# Shaping a minibinder against bacterial dihydrofolate reductase

The binder covered a patch of bacterial dihydrofolate reductase made of a short helical stretch and neighboring loops, where prolines and leucines lay among positively charged side chains. Everything said here about structures and binding comes from computed predictions, not measurements.

Target sequence: MNLIVCVSRNWGIGKNNELLFHIPDDLKQFKALTTGKVVVMGHNTLKSLPGGKPLPNRTNIVLSRNPNLKIEGATVCNSVQDVLIEVSDRLQSDVFIIGGEAIYKMFLPYCRRALITRVDAAPEADVFFPDLLEQPQWKIRQESNFMECEGLSYQYVEYVNES

Starting binder, 72 residues: QDDDEDDDRKVREALDYLQLYVDEDGDIEVMRELVKFYKKKMGKSVFKRFVRMFKKRFDGFFDDETFEEILR

Predicted starting complex, target first:
Amino acid sequence: MNLIVCVSRNWGIGKNNELLFHIPDDLKQFKALTTGKVVVMGHNTLKSLPGGKPLPNRTNIVLSRNPNLKIEGATVCNSVQDVLIEVSDRLQSDVFIIGGEAIYKMFLPYCRRALITRVDAAPEADVFFPDLLEQPQWKIRQESNFMECEGLSYQYVEYVNES
Amino acid sequence: QDDDEDDDRKVREALDYLQLYVDEDGDIEVMRELVKFYKKKMGKSVFKRFVRMFKKRFDGFFDDETFEEILR
């Protein structure tokens, strides 16, 4: 399974249920990486998408503790184990954890790669991605050159779990 | 002015997110629902700008009849 995330310098991902950054090429990269595949998210992450609509041409899995939750165009799971069963017949490299904070934390032990967009800025955040520097099994495998978007410097970083 | 630049940025960001929903087999009804969502969110004057920029951004993806249906 893969984690995919855009983080600030200090691992921030959002503030007040909004993403910290808008980087059009990162959205294009996200679409290219996930189209035809599986995305796993919390209910708050789904609600942050335009109109709260599941992403087209992807298997959308929403993890929620609410057993009565029904979402048109998505599969609702009630536990991590339900998600693991749901994706058990898929290539694990085709499964992407897309947030938010609680979902990243829950699935971190099951993921082999983290595809990180690292932005060289530290705006205020109230939700964070797990600090991989505190996770000795996670190693940088590859880093892109730095790119710029409207004054923001950013790079793509691939971490791998060597455990 | 500052308001016009802020409005352009809001519309560009909305269109960038809408790009996640446009594909070869895109659901016209989903696009209609998303356009209605943005109409409520932006207000009249910003939404007029959205309509103009939407048609430009997705030129070649939809024919004129489909644009009229989506923007209805």
């Amino acid at each position: 399974m893969n984690l995919i995330v855009c983080v600030s310098r200090n691992w921030g991902i959002g503030k007040n249920n909004e993403l910290l950054f808008h980087i059009p090429d990162d959205l294009k990269q996200f679409k290219a990486l996930t189209t035809g595949k599986v995305v796993v998210m919390g209910h708050n992450t789904l609600k942050s998408l335009p109109g709260g609509k599941p992403l087209p041409n992807r298997t959308n899995i929403v993890l929620s503790r609410n057993p009565n939750l029904k979402i048109e165009g998505a599969t609702v799971c009630n536990s991590v184990q339900d998600v693991l069963i749901e994706v058990s017949d898929r290539l694990q490299s085709d499964v992407f954890i897309i947030g938010g904070e609680a979902i990243y934390k829950m699935f971190l032990p099951y993921c082999r790669r983290a595809l990180i967009t690292r932005v060289d800025a530290a705006p205020e955040a109230d939700v964070f991605f797990p600090d991989l520097l505190e996770q000795p099994q996670w190693k940088i495998r590859q880093e892109s050159n730095f790119m710029e978007c409207e004054g923001l410097s950013y790079q793509y970083v691939e971490y791998v779990n060597e455990s | 002015q500052d308001d016009d630049e802020d409005d352009d940025r809001k519309v560009r960001e909305a269109l960038d997110y809408l790009q996640l929903y446009v594909d070869e087999d895109g659901d016209i009804e989903v696009m209609r629902e998303l356009v209605k969502f943005y109409k409520k969110k932006m207000g009249k004057s910003v939404f007029k700008r959205f309509v103009r920029m939407f048609k430009k951004r997705f030129d070649g993806f939809f024919d004129d009849e489909t644009f009229e249906e989506i923007l209805r």

A script chose each round's swaps and applied them to the current lead, the best design up to that point. Below, target residues are labeled as such; all others belong to the binder.

## Round 1: Y17F and Y38M

Tyr17, in the first helix, lay against target His22, Leu27 and Pro50, while Tyr38, in the second, also touched that proline. The pair was strongly disfavored by the calculation. Phe17 traded target Leu27 for Leu19, and Met38 only grazed target Pro50. Aromatic rings stack well on proline, so losing one may have hurt, though neither swap was tested alone.

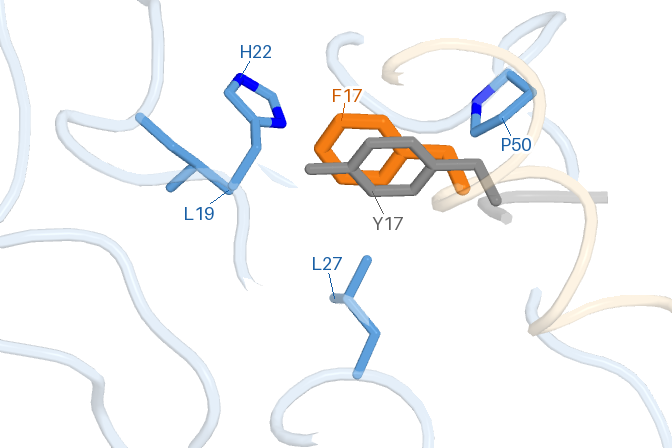
Y17F beside target Leu19, His22, Leu27 and Pro50, with the old side chain gray, the new one orange and target residues blue. Dashes in these pictures mark polar contacts in a single prediction; some don't hold up in repeat predictions, and the text doesn't count them.

## Round 2: D16S, L20E, V22A and F37Y

Asp16 hydrogen-bonded to target His22 and touched Pro24, and Leu20 rested on target Lys31 and Leu55. The backbone of loop residue Val22 bonded to target Lys31, while Phe37 covered target Pro50 and Gly51. This variant was predicted to bind far more weakly. No reliable pose emerged, but putting a charge into the leucine's greasy site was a plausible cause.

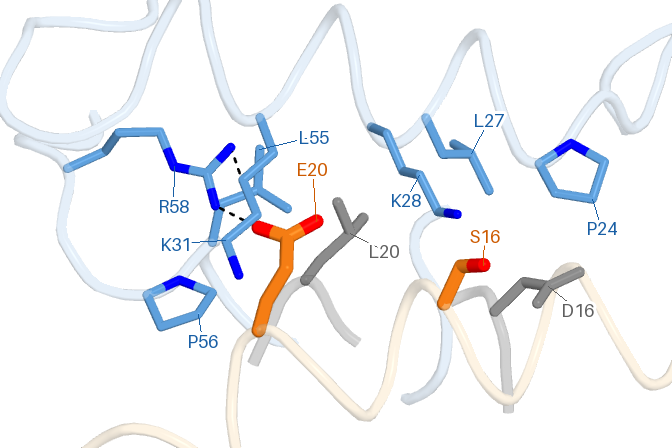
L20E and D16S near target Pro24, Leu27, Lys31, Leu55 and Arg58.

## Round 3: E13I and Q19D

In the first helix, Glu13 leaned on target His22, and Gln19 made a backbone hydrogen bond to target Lys31. The swaps came out ahead in the prediction and were kept. Both contacts survived, and Arg9 and Arg12 gained salt bridges to target Glu150. Isoleucine may have offered the histidine a better nonpolar surface, and aspartate may have complemented the lysine's charge.

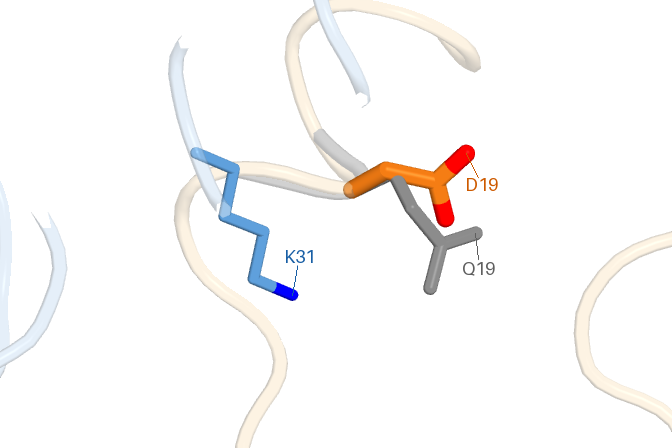
Q19D next to target Lys31.

## Round 4: D16P and Y21N

Asp16 held target His22, while Tyr21, at the end of the first helix, spread over target Pro50, Lys53, Leu55 and Pro56 and hydrogen-bonded to the target Lys53 backbone. Predicted binding fell sharply. Asn21 reached only target Pro56, and Pro16 exchanged the histidine bond for packing on target Pro24 and Leu27. Asparagine was probably too small, and proline may have strained the helix.

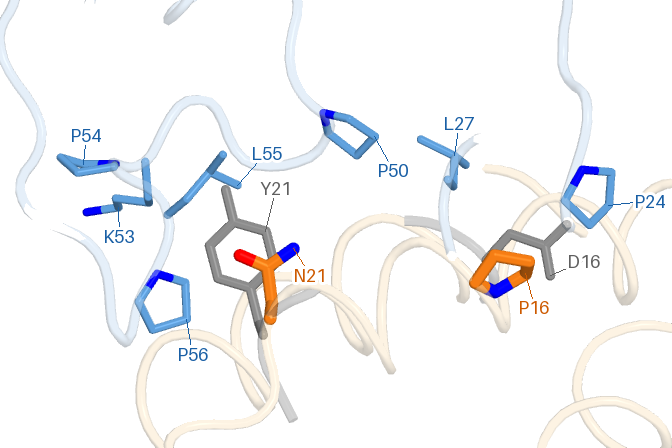
Y21N and D16P with target Pro24, Leu27, Pro50, Lys53, Leu55 and Pro56.

## Round 5: D16E, D19E, L20E and E33K

Asp16 bonded to target His22, and Asp19 to target Lys31. Leu20 nestled among target Leu27, Lys31 and Leu55, and Glu33, in the second helix, paired with target Lys53. The set came out far behind in the prediction. The binder had no dependable placement, as in round 2, which again cast suspicion on a charge at position 20.

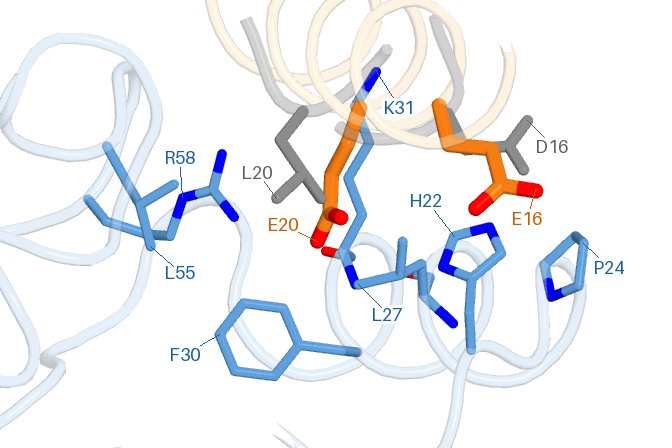
L20E and D16E, overlaid on the earlier design's pose, near target His22, Pro24, Leu27, Lys31 and Leu55.

## Round 6: D16T, Y17L, Y21R and Y38T

These swaps replaced the aspartate at target His22 and all three tyrosines around target Pro50. They were predicted to diminish binding severely. The pose was too uncertain to read contacts from, but removing so many rings probably stripped the proline of much of its cover.

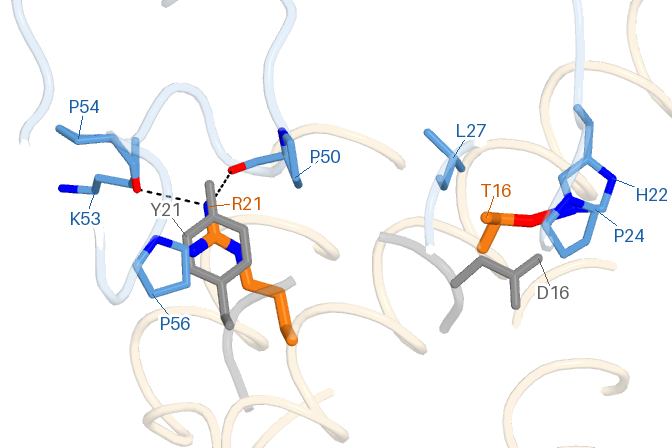
Y21R and D16T near target His22, Pro24, Pro50, Lys53 and Pro56.

## Round 7: R9H and D16Y

Arg9, early in the first helix, paired with target Glu150, and Asp16 bonded to target His22. The calculation disfavored the variant. Tyr16 touched target His22, Ile23, Pro24 and Leu27, but the hydrogen bond and both bridges to target Glu150 vanished. Tyr17 also shifted toward target Leu49, suggesting that the extra bulk disturbed its neighbors.

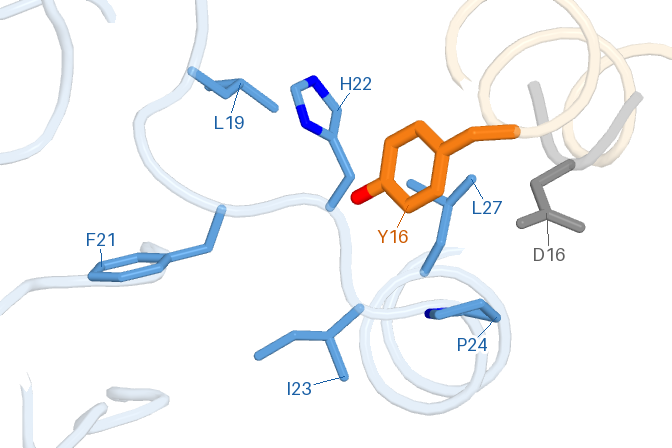
D16Y among target His22, Ile23, Pro24 and Leu27.

## Round 8: D23T and V30L

Asp23, in the loop after the first helix, hydrogen-bonded to target Asn57; Val30, in the second helix, had no stable contact. The new design was predicted to bind more tightly and became the current lead. Thr23 gave up the bond but sat against target Pro56 and Asn57, while the longer Leu30 reached target Lys53 and Pro56. Added nonpolar contact from either could explain the gain.

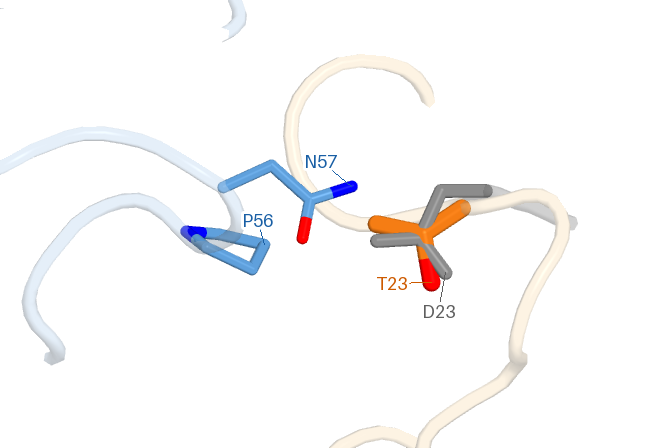
D23T beside target Pro56 and Asn57.

## Round 9: Y21R and E33H

Tyr21 covered the target loop from Pro50 to Pro56, and Glu33 formed a salt bridge with target Lys53. The calculation heavily disfavored the pair. Arg21 hydrogen-bonded to the backbone of target Pro50 and Lys53, and His33 to that of target Gly51. However, Arg21 packed only against target Pro56, and Leu34 lost its contacts. Extra hydrogen bonds apparently could not replace the ring's broad fit.

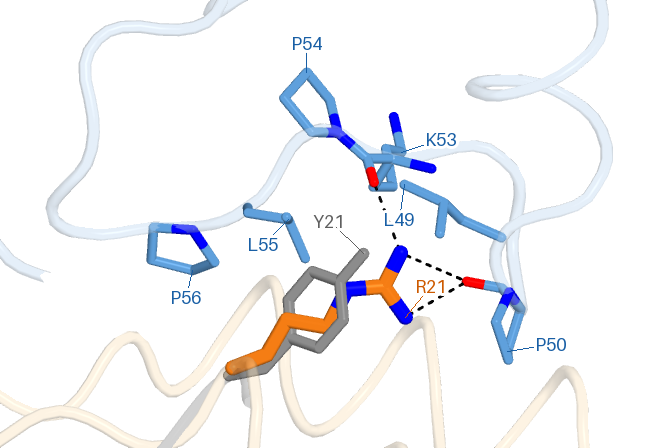
Y21R along target Pro50, Lys53, Leu55 and Pro56.

## Round 10: I13M, L34I, F37W and Y38R

Ile13 touched target His22. In the second helix, Leu34, Phe37 and Tyr38 surrounded target Pro50, with Leu34 also reaching target Lys53. This combination came out behind in the prediction. Met13 and Trp37 preserved their contacts, but Ile34 missed the lysine, Arg38 hardly met the proline, and Arg12 lost its salt bridge. Thinner packing on that loop was a likely cost.

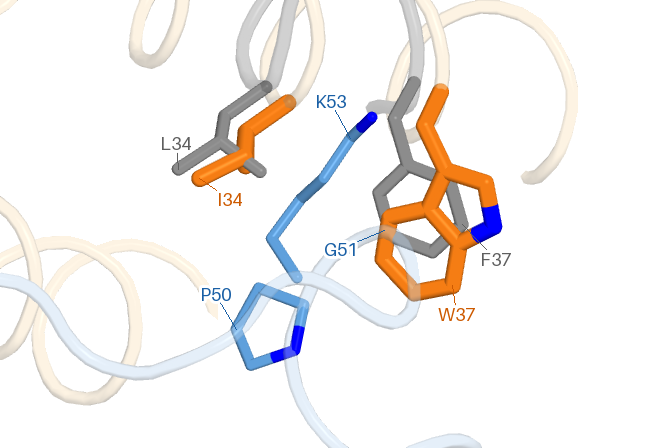
L34I and F37W facing target Pro50, Gly51 and Lys53.

## Round 11: L20Q and Y21M

Leu20 and Tyr21 sat side by side at the center of the interface, both touching target Leu55. Much weaker binding was predicted. Gln20 kept its backbone bond to target Arg58 but left that leucine, while Met21 lost target Pro50 and Lys53. Asp19 also lost a salt bridge it had by then formed with target Lys31. Neither a polar amide nor a flexible chain seemed to fill this hydrophobic site.

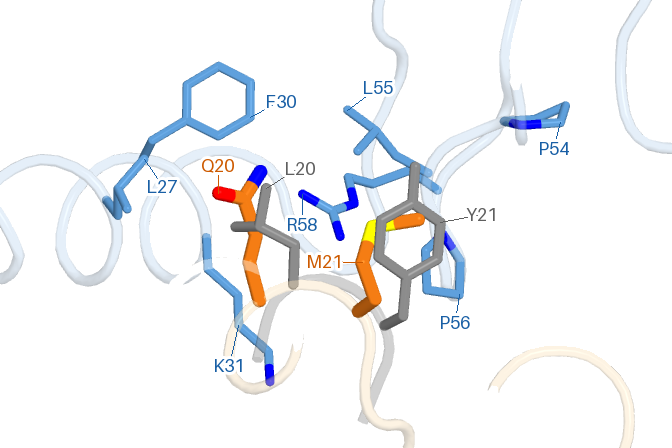
L20Q and Y21M near target Leu27, Phe30, Lys31, Leu55, Pro56 and Arg58.

## Round 12: K10E, Y17I, V35A and F37Y

Lys10 and Val35 made no lasting target contact. Tyr17 spanned target His22, Leu27 and Pro50, and Phe37 lay on target Pro50 and Gly51. Predicted binding was essentially unchanged, so the current lead stayed. Tyr37 matched the old contacts, Ile17 kept only the proline, and Arg12 lost its bridge. Position 17 therefore looked fairly tolerant, making Y38M the likelier culprit in round 1.

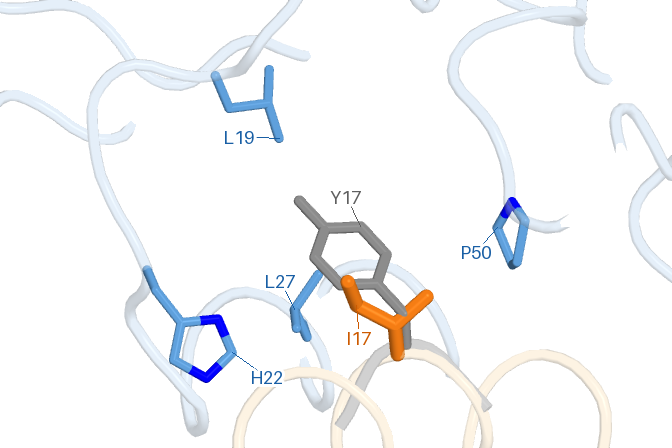
Y17I with target Leu19, His22, Leu27 and Pro50.

## Round 13: R9L, R12L, E33K and Y38E

Arg9 and Arg12 paired with target Glu150, Glu33 paired with target Lys53, and Tyr38 rested on target Pro50. The swaps were predicted to diminish binding greatly. All three salt bridges disappeared, Glu38 only brushed the proline, and Phe37 slipped off it. Losing charge pairs and ring packing together probably accounted for the drop.

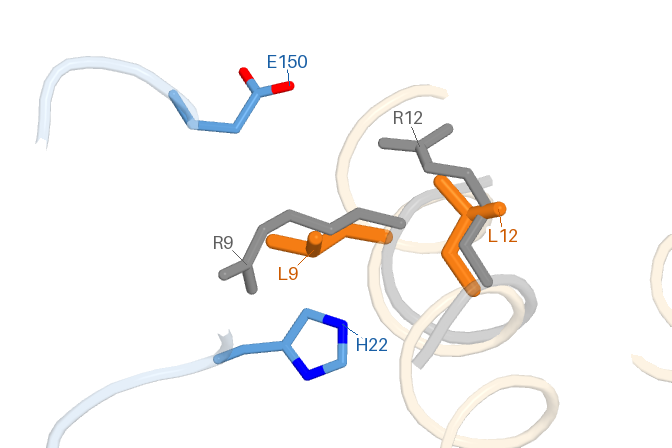
R9L and R12L with target His22 and Glu150.

## Round 14: I13V and D16F

Ile13 and Asp16, about a helical turn apart, both met target His22. The variant was predicted to bind more weakly. Val13 held its contact, and Phe16 spread across target His22, Ile23, Pro24 and Leu27 without a hydrogen bond. Tyr17 shifted, and both arginines left target Glu150, with Arg9 turning to target Glu18. As in round 7, a ring at 16 seemed to unsettle the helix.

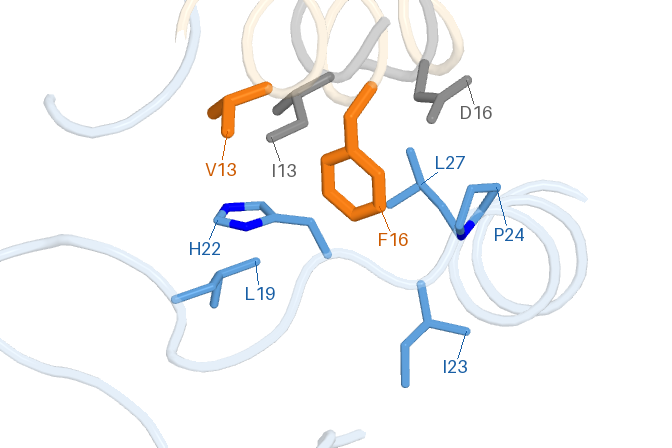
D16F and I13V near target His22, Ile23, Pro24 and Leu27.

## Round 15: V22I and E33K

Val22 bonded to target Lys31 through its backbone, and Glu33 paired with target Lys53. The prediction came out about level, and the swaps were not adopted. Ile22 retained the backbone bond, while Lys33 sat near the like-charged lysine and Arg12 lost its bridge. Those two salt bridges thus seemed dispensable, so E33K probably did not drive the losses in rounds 5 and 13.

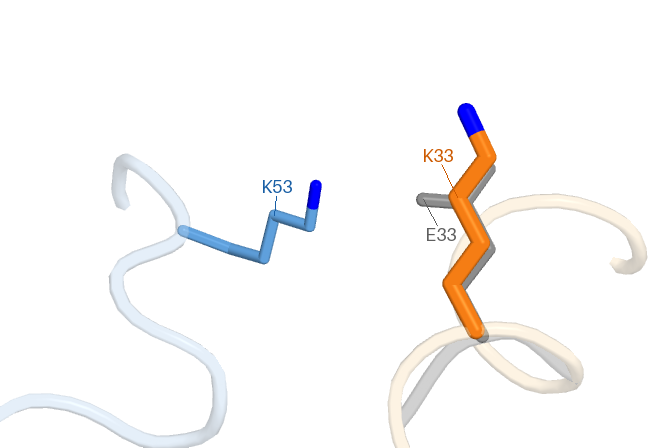
E33K next to target Lys53.

## Round 16: G26P, M31F, F37Y and F61N

Gly26 in the loop, Met31 in the second helix and Phe61 in the third had no persistent target contacts; Phe37 covered target Pro50 and Gly51. Together the swaps were predicted to boost binding, and all four were carried forward. Tyr37 touched the same residues and the others still stayed off the target, so the contacts did not explain the gain. An effect on the binder's own fold was possible.

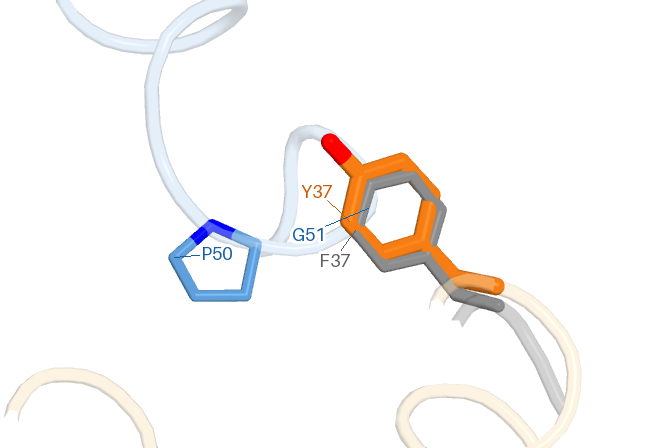
F37Y against target Pro50 and Gly51.

## Round 17: R9N and D16L

Arg9 bridged to target Glu150, and Asp16 hydrogen-bonded to target His22. The result fell behind the current lead in the prediction. Asn9 made no steady contact, and Leu16 touched target Pro24 and Leu27 but left the histidine. Asp19 lost its salt bridge to target Lys31, and Leu20 its packing there. The new greasy contact apparently did not repay the lost polar ones.

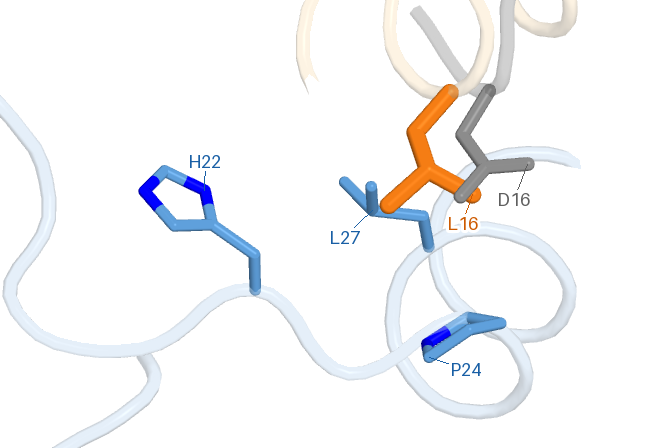
D16L near target His22, Pro24 and Leu27.

## The best design

The round 16 design finished on top, carrying E13I, Q19D, D23T, G26P, V30L, M31F, F37Y and F61N. It was predicted to bind far more tightly than the starting design, with a confidently modelled interface.

Final sequence: QDDDEDDDRKVRIALDYLDLYVTEDPDIELFRELVKYYKKKMGKSVFKRFVRMFKKRFDGNFDDETFEEILR

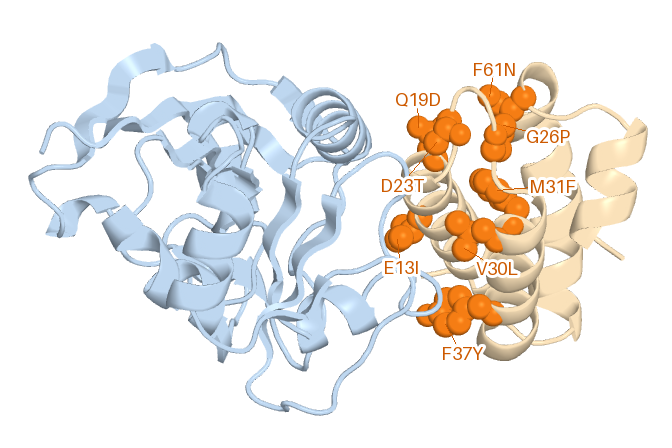
The whole final complex, with the target pale blue, the binder pale orange and side chains that differ from the start as orange spheres.

## What this target wants

The predictions favored a hydrophobic center, with Leu20 against target Leu27, Phe30, Lys31 and Leu55, and Tyr21 across the target loop from Pro50 to Pro56. Around target Pro50 they favored Leu34, an aromatic ring at 37 and Tyr38, while position 17 accepted isoleucine in one combination. Thr23 and Leu30 extended the packing along that loop.

At the edges, the calculation preferred small, hydrogen-bonding Asp16 with nonpolar Ile13 at target His22, Asp19 by target Lys31, and Arg9 facing target Glu150. The salt bridges from Arg12 and Glu33 appeared to matter less.

The predictions argued against polar or charged residues at 20, nonaromatic ones at 21 or 38, and every replacement tried at 9 or 16, even those that touched more of the target. Since swaps always came in groups, these preferences remained inferences from recurring patterns.